# Side-chain swaps in a nanobody against a Myxococcaceae STAS domain-containing protein

The target is a STAS domain-containing protein from Myxococcaceae.

Target sequence: MYTFDESLWPLAIVQRSDTTTDSEMESILRSLSKLIHRREPYVLIIDFSRSRPLTHSQRMLLAEHQAQTADLAREYCKGFFVVINSTTARLARAVTSFVRPEADQHEEVASLTEALERAAVRFEQAGVTRGAIIARAQARR

Starting nanobody, numbered sequentially along the chain: QLQLVESGGGLVQAGGSMRLSCAASRNFLAFTVGWHRQAPGKQRELVAKIFVVAAEYADSVKGRFTISRDNTKNTVYLQMNSLKVEDTAVYYCAANNIIFEKDYWGQGTQVTVSS

Computed backbone of the complex, before any changes:
Amino acid sequence: MYTFDESLWPLAIVQRSDTTTDSEMESILRSLSKLIHRREPYVLIIDFSRSRPLTHSQRMLLAEHQAQTADLAREYCKGFFVVINSTTARLARAVTSFVRPEADQHEEVASLTEALERAAVRFEQAGVTRGAIIARAQARR
Amino acid sequence: QLQLVESGGGLVQAGGSMRLSCAASRNFLAFTVGWHRQAPGKQRELVAKIFVVAAEYADSVKGRFTISRDNTKNTVYLQMNSLKVEDTAVYYCAANNIIFEKDYWGQGTQVTVSS
């Protein structure tokens, strides 16, 4: 199970709980890819804190997606935050650094609220006022 | 670029079986891959598609056809059982890159089912 609300763009939040099906993974990655190709500044948050492990194929797919979007991320990604606990830390690192270590610029945080507050700061530093407003509004929910 | 090469088509008697193969020139991990068919005078239709291991089928082939993939060979297969004359068509392999929304097509292979 997952949530991804495209209406929050340029804030991208992927929240996962329990397992994610291959069809759900396809839907998420198609949506995220489409938004990234707008070539606009954005912040990405992935919340692994409540998720079960991805399958081997799903991990390889995420690594391939990251590798193929690395140039766009280098130019337009203003923050990449991963919400983890001790159990999920290995999953996050395996996904984000396995294929492209130099492209792995994520910051690990303990809660979604902390990720959102840091996202707001990154949006402000990039001059993306709408993103900062959205991130702060999400943090107060 | 991605190149797709179909093989395995030919003539088969009704009730028989046939296996089609689609070999990709590189890994297709981030691709939805499928089989389409076009009978003479008809529009091309989706037969089956696969993403990772998740497969979907047209109603007309459910229970008779099975799509599968072998990532080590960069190949997708279509196992066709209990073939009917109405399955006669040119079968095309197609792949869609989910990251760029770009389609790639093979040249097609003829499947002819005789009664």

All structures and binding effects described here are computed, and none has been measured experimentally.

## A30→I and F51→K

With A30→I and F51→K, predicted binding drops sharply. In the starting design, binder F51 in CDR2 rests against target D22, E26 and L61, while A30 in CDR1 only grazes target L61 and E64. The variant cannot be placed reliably on the target. Losing the aromatic ring or crowding position 30 could each be responsible. The starting design remains the parent, the best design so far and the base for the next variant.

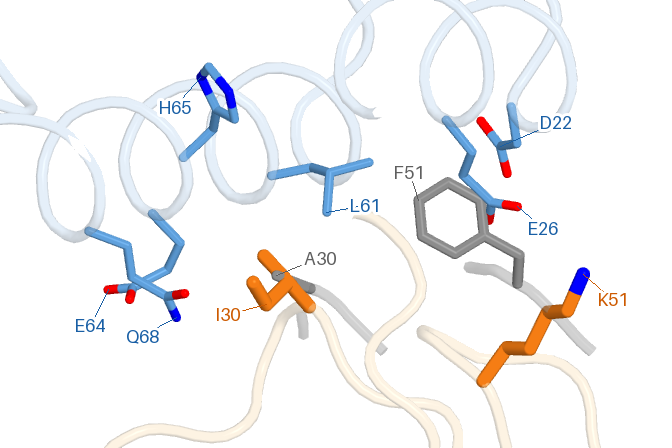
A30→I and F51→K near target D22, E26, L61 and E64, with old side chains gray, new ones orange and target residues blue. Here and below, any dashes link polar atoms that lie close in one sampled model; only those that persist from model to model count as bonds in the text.

## F100→D and E101→D

The variant with F100→D and E101→D shows a gain in predicted affinity. In CDR3, D100 gives up most of the phenylalanine's contact with target H37, while D101 keeps the salt bridge to target R30. Binder N97 gains a hydrogen bond to target Q68, and binder I98 reaches target E26. The smaller side chains may let the loop settle better, although neither swap is tested alone. Both are carried forward.

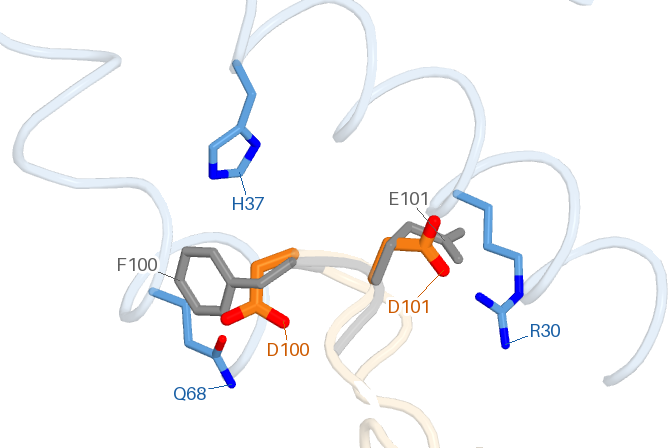
F100→D and E101→D with target R30, H37 and Q68.

## F51→N and N96→Q

Carrying F51→N and N96→Q, the nanobody is predicted to be a much weaker binder than the parent. One swap removes the ring lying against target D22, E26 and L61, and the other lengthens the amide that hydrogen-bonds to target R30. No dependable model of the complex emerges to show which matters more, and neither is kept.

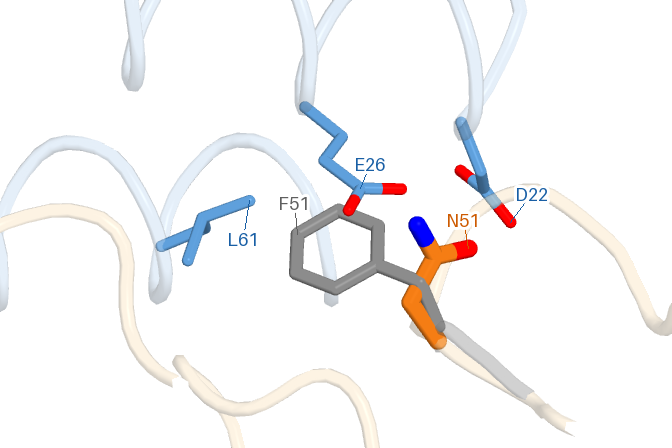
F51→N laid onto the parent's pose, beside target D22, E26 and L61.

## F51→Y

For modelled binding, F51→Y is very harmful. Tyrosine retains the contact with target E26 but loses D22 and L61. Binder L29 also parts from target L61, and binder I98 from target L29. The only addition is a hydroxyl, which suggests that this site has little room for a polar ring tip. The parent keeps F51.

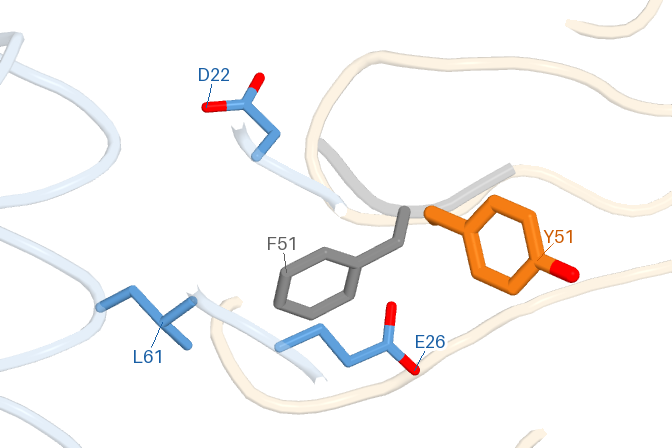
F51→Y with target D22, E26 and L61.

## D101→L

The D101→L variant is expected to bind about as strongly as the parent. The salt bridge to target R30 disappears and leucine lies against target K34 instead, while binder I98 and I99 gain backbone hydrogen bonds to target S33. These additions may offset the lost charge pair. The swap is not adopted.

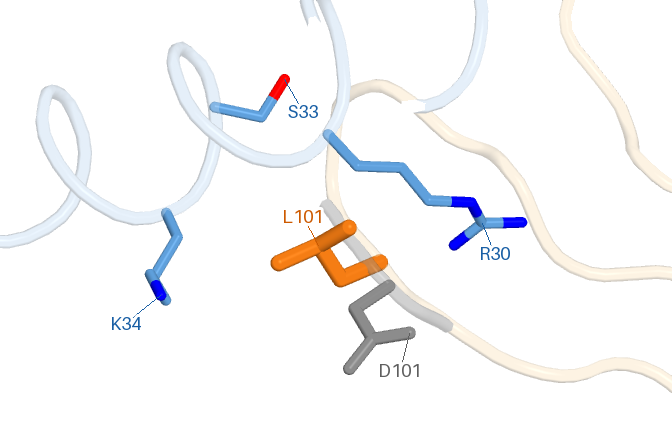
D101→L with target R30, S33 and K34.

## F51→W

F51→W appears to hurt predicted binding badly. Of the phenylalanine's target partners, tryptophan keeps only E26, and binder L29 loses target L61. A new salt bridge between binder R26 and target E64 does not make up the difference. The larger ring probably fits poorly between the helical residues that phenylalanine spans, and the parent stands.

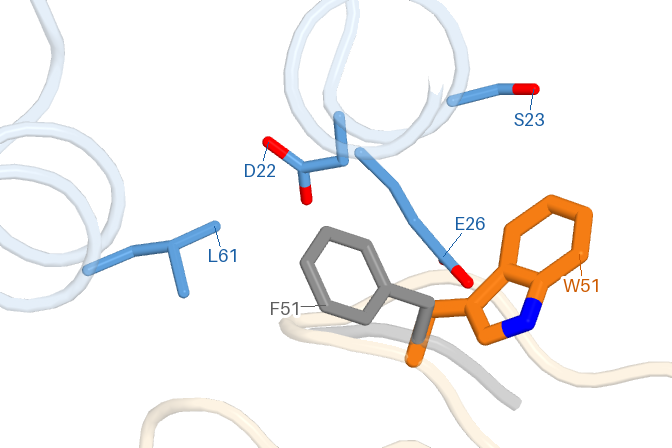
F51→W with target D22, S23, E26 and L61.

## V52→Y and D100→L

With V52→Y and D100→L, computed binding goes down. Y52 keeps valine's contact with target D22 and extends to target S57 and L61. L100 restores packing against target H37, and binder I99 picks up target S33. However, binder L29 loses target M60 and L61, so the new contacts may come at the cost of better ones. Both swaps are dropped, with their separate effects unknown.

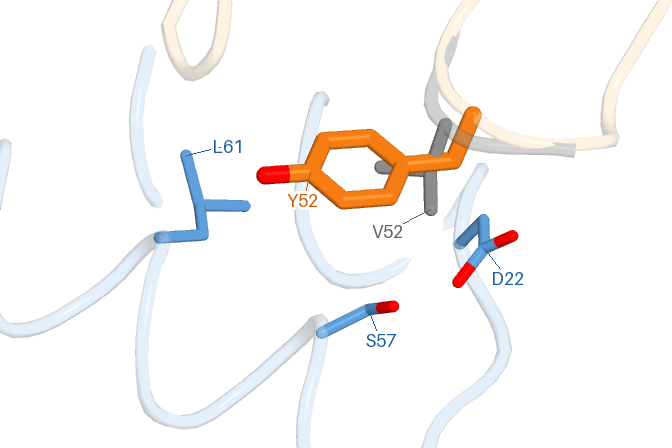
V52→Y with target D22, S57 and L61.

## F28→I and N97→D

F28→I with N97→D leaves predicted affinity roughly level. Binder position 28 has no stable target contact with either side chain. D97 loses the hydrogen bond to target Q68 and only brushes target R30. Binder L29 also loses target L61, and binder I98 loses target E26. The contacts do not explain why these losses cost so little. The parent is unchanged.

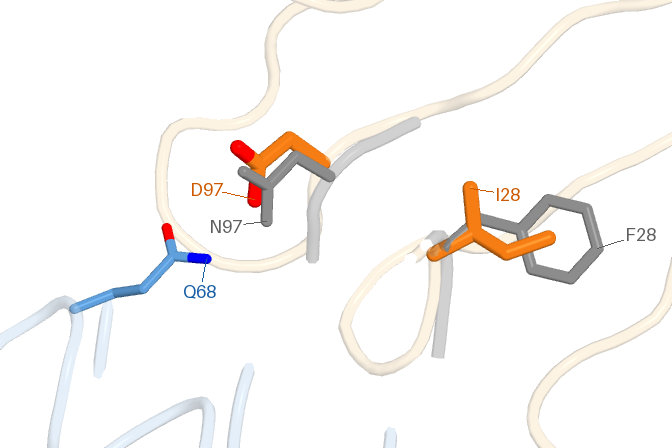
F28→I and N97→D with target Q68.

## N97→D and I98→V

Carrying N97→D and I98→V, the nanobody is modelled as far weaker than the parent. D97 again forfeits the hydrogen bond to target Q68. V98 still meets target L29 and R30 but, unlike isoleucine, misses E26. Because N97→D is tolerated alongside F28→I, reduced hydrophobic bulk at position 98 is the likelier cause, though I98→V is not isolated. That tolerated variant also loses the E26 contact, so this loss alone is no explanation. Neither swap is kept.

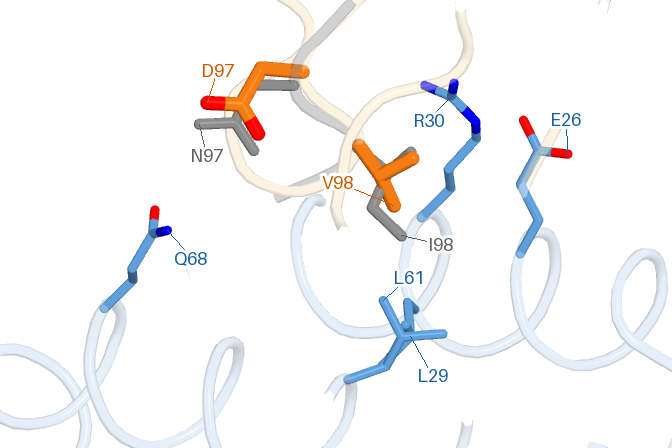
N97→D and I98→V with target E26, L29, R30 and Q68.

## F51→H

For predicted binding, F51→H is severely damaging. In place of phenylalanine's packing against target D22, E26 and L61, there is no trustworthy bound arrangement. Histidine is smaller and more polar, and together with tyrosine and tryptophan it suggests that aromatic character alone is insufficient. F51 stays.

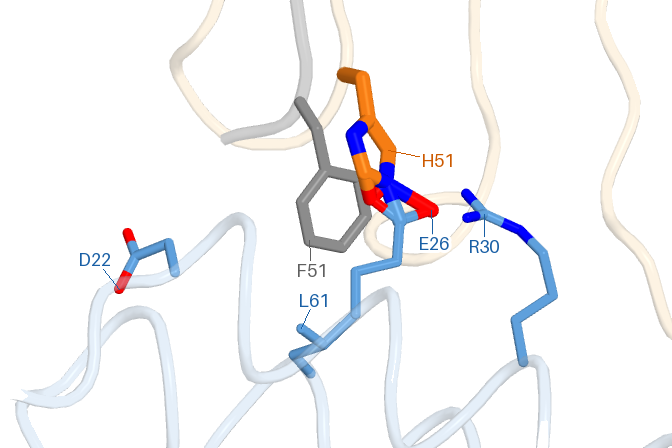
F51→H with target D22, E26, R30 and L61.

## I99→Y

The I99→Y variant is expected to bind less strongly. Tyrosine keeps isoleucine's contacts with target E64, H65 and Q68, adds target L29 and hydrogen-bonds to the backbone of target L61. Meanwhile, binder N97 loses its bond to target Q68. The bulky ring may shift CDR3 unfavorably despite its wider reach, and the swap is set aside.

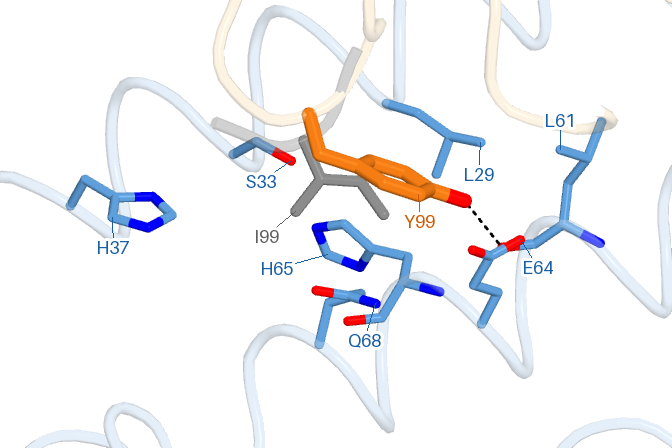
I99→Y with target L29, L61, E64, H65 and Q68.

## N96→Q

N96→Q alone appears to hurt modelled binding. Both amides hydrogen-bond to target R30, so the contacts do not explain the decline, though the longer chain may be harder to hold in place. The loss is milder than when F51→N accompanies it, implying that F51→N adds harm of its own. The parent retains N96.

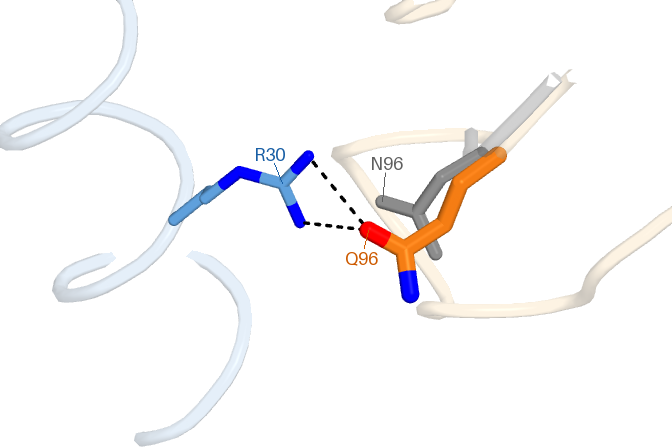
N96→Q with target R30.

## L29→A

With L29→A in the binder, predicted binding falls. Leucine sits against target M60 and L61, whereas alanine scarcely reaches L61. Shortening the side chain probably leaves this hydrophobic patch of helix less well covered. Leucine is kept.

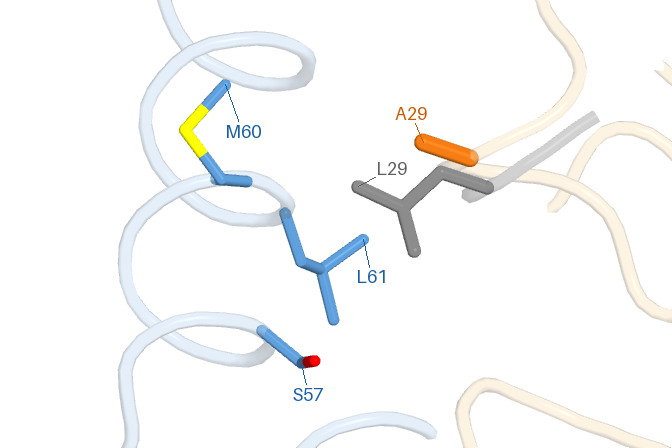
Binder L29→A with target S57, M60 and L61.

## I99→V

The I99→V variant gains predicted affinity. Valine keeps target Q68 but releases E64 and H65. Binder A54 now packs against target D22 and forms a backbone hydrogen bond with it. Binder L29 moves from target M60 and L61 to E64, and binder I98 leaves target E26. A smaller residue may let the nanobody reseat with CDR2 closer, consistent with the poorer result for tyrosine. This variant becomes the parent.

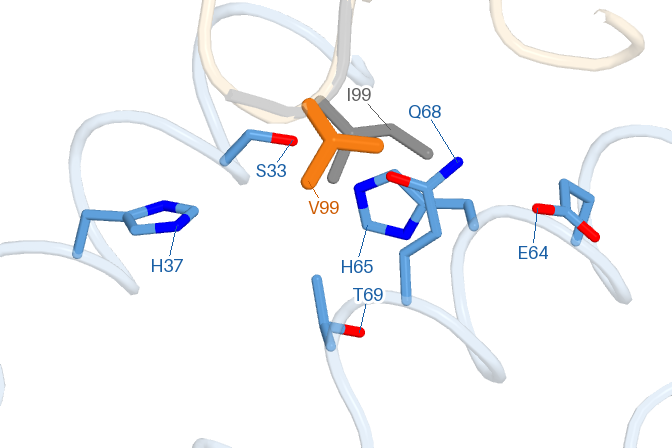
I99→V with target H37, E64, H65 and Q68.

## V53→T

Carrying V53→T, the nanobody is predicted to be a stronger binder than the parent. Threonine preserves the backbone hydrogen bond to target D22 and adds a side-chain bond to it. Its valine-like shape and its hydroxyl plausibly suit this acidic residue. Binder A54 gains contact with target S23, and binder V99 gains a backbone hydrogen bond to target H37. Target D22 loses its contact with binder F51 and its backbone bond with A54. The swap is carried forward.

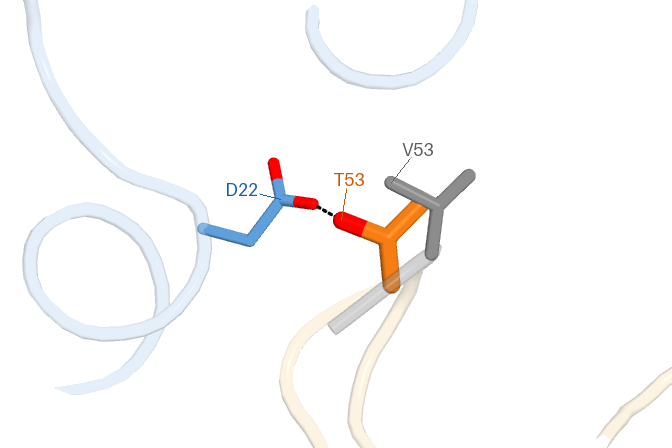
V53→T with target D22.

## L29→G and A30→F

For computed binding, L29→G with A30→F is harmful. Where alanine only skims the surface, F30 lies against target L29, L61, E64, H65 and Q68. Binder G29, however, gives up leucine's contact with target E64, and binder V99 loses its bond to target H37. Removing leucine may outweigh the added ring, in line with L29→A, but the paired swaps cannot be separated. Neither is adopted.

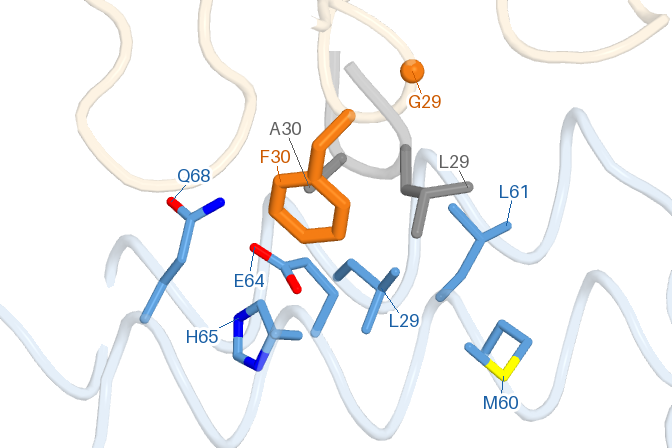
Binder L29→G and A30→F with target L29, L61, E64, H65 and Q68.

## The design with V53→T, I99→V, F100→D and E101→D

The best design overall combines these four swaps. It is predicted to bind far better than the starting nanobody, and its interface is modelled with confidence.

Final sequence: QLQLVESGGGLVQAGGSMRLSCAASRNFLAFTVGWHRQAPGKQRELVAKIFVTAAEYADSVKGRFTISRDNTKNTVYLQMNSLKVEDTAVYYCAANNIVDDKDYWGQGTQVTVSS

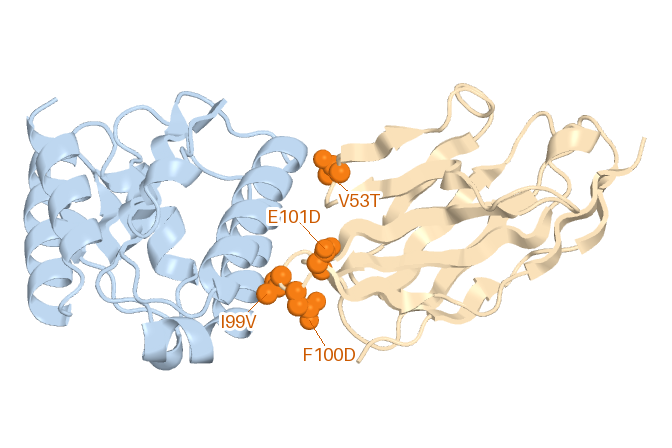
The whole final complex, with the target pale blue, the binder pale orange and side chains that differ from the start as orange spheres.

Against this helical surface, the predictions favor closely sized hydrophobic side chains: phenylalanine at binder position 51 against target E26 and L61, leucine at 29, compact valine at 99, and probably isoleucine at 98 against target L29 and R30. They also favor polar partners for the target's charges. Binder T53 offers a hydroxyl to target D22, and N96 suits target R30 better than glutamine does. Binder T32, which is never varied, hydrogen-bonds to target E26 and R30. Aspartates at binder positions 100 and 101 are favored as a pair, although the D101 salt bridge and the N97 hydrogen bond each appear dispensable.

The predictions disfavor every tested replacement of binder F51, truncation of binder L29, and tyrosine at 99. Variants with new rings at binder positions 30 or 52 also fare worse, though each carries a second swap. Bulk that adds contacts while disturbing existing ones is best avoided.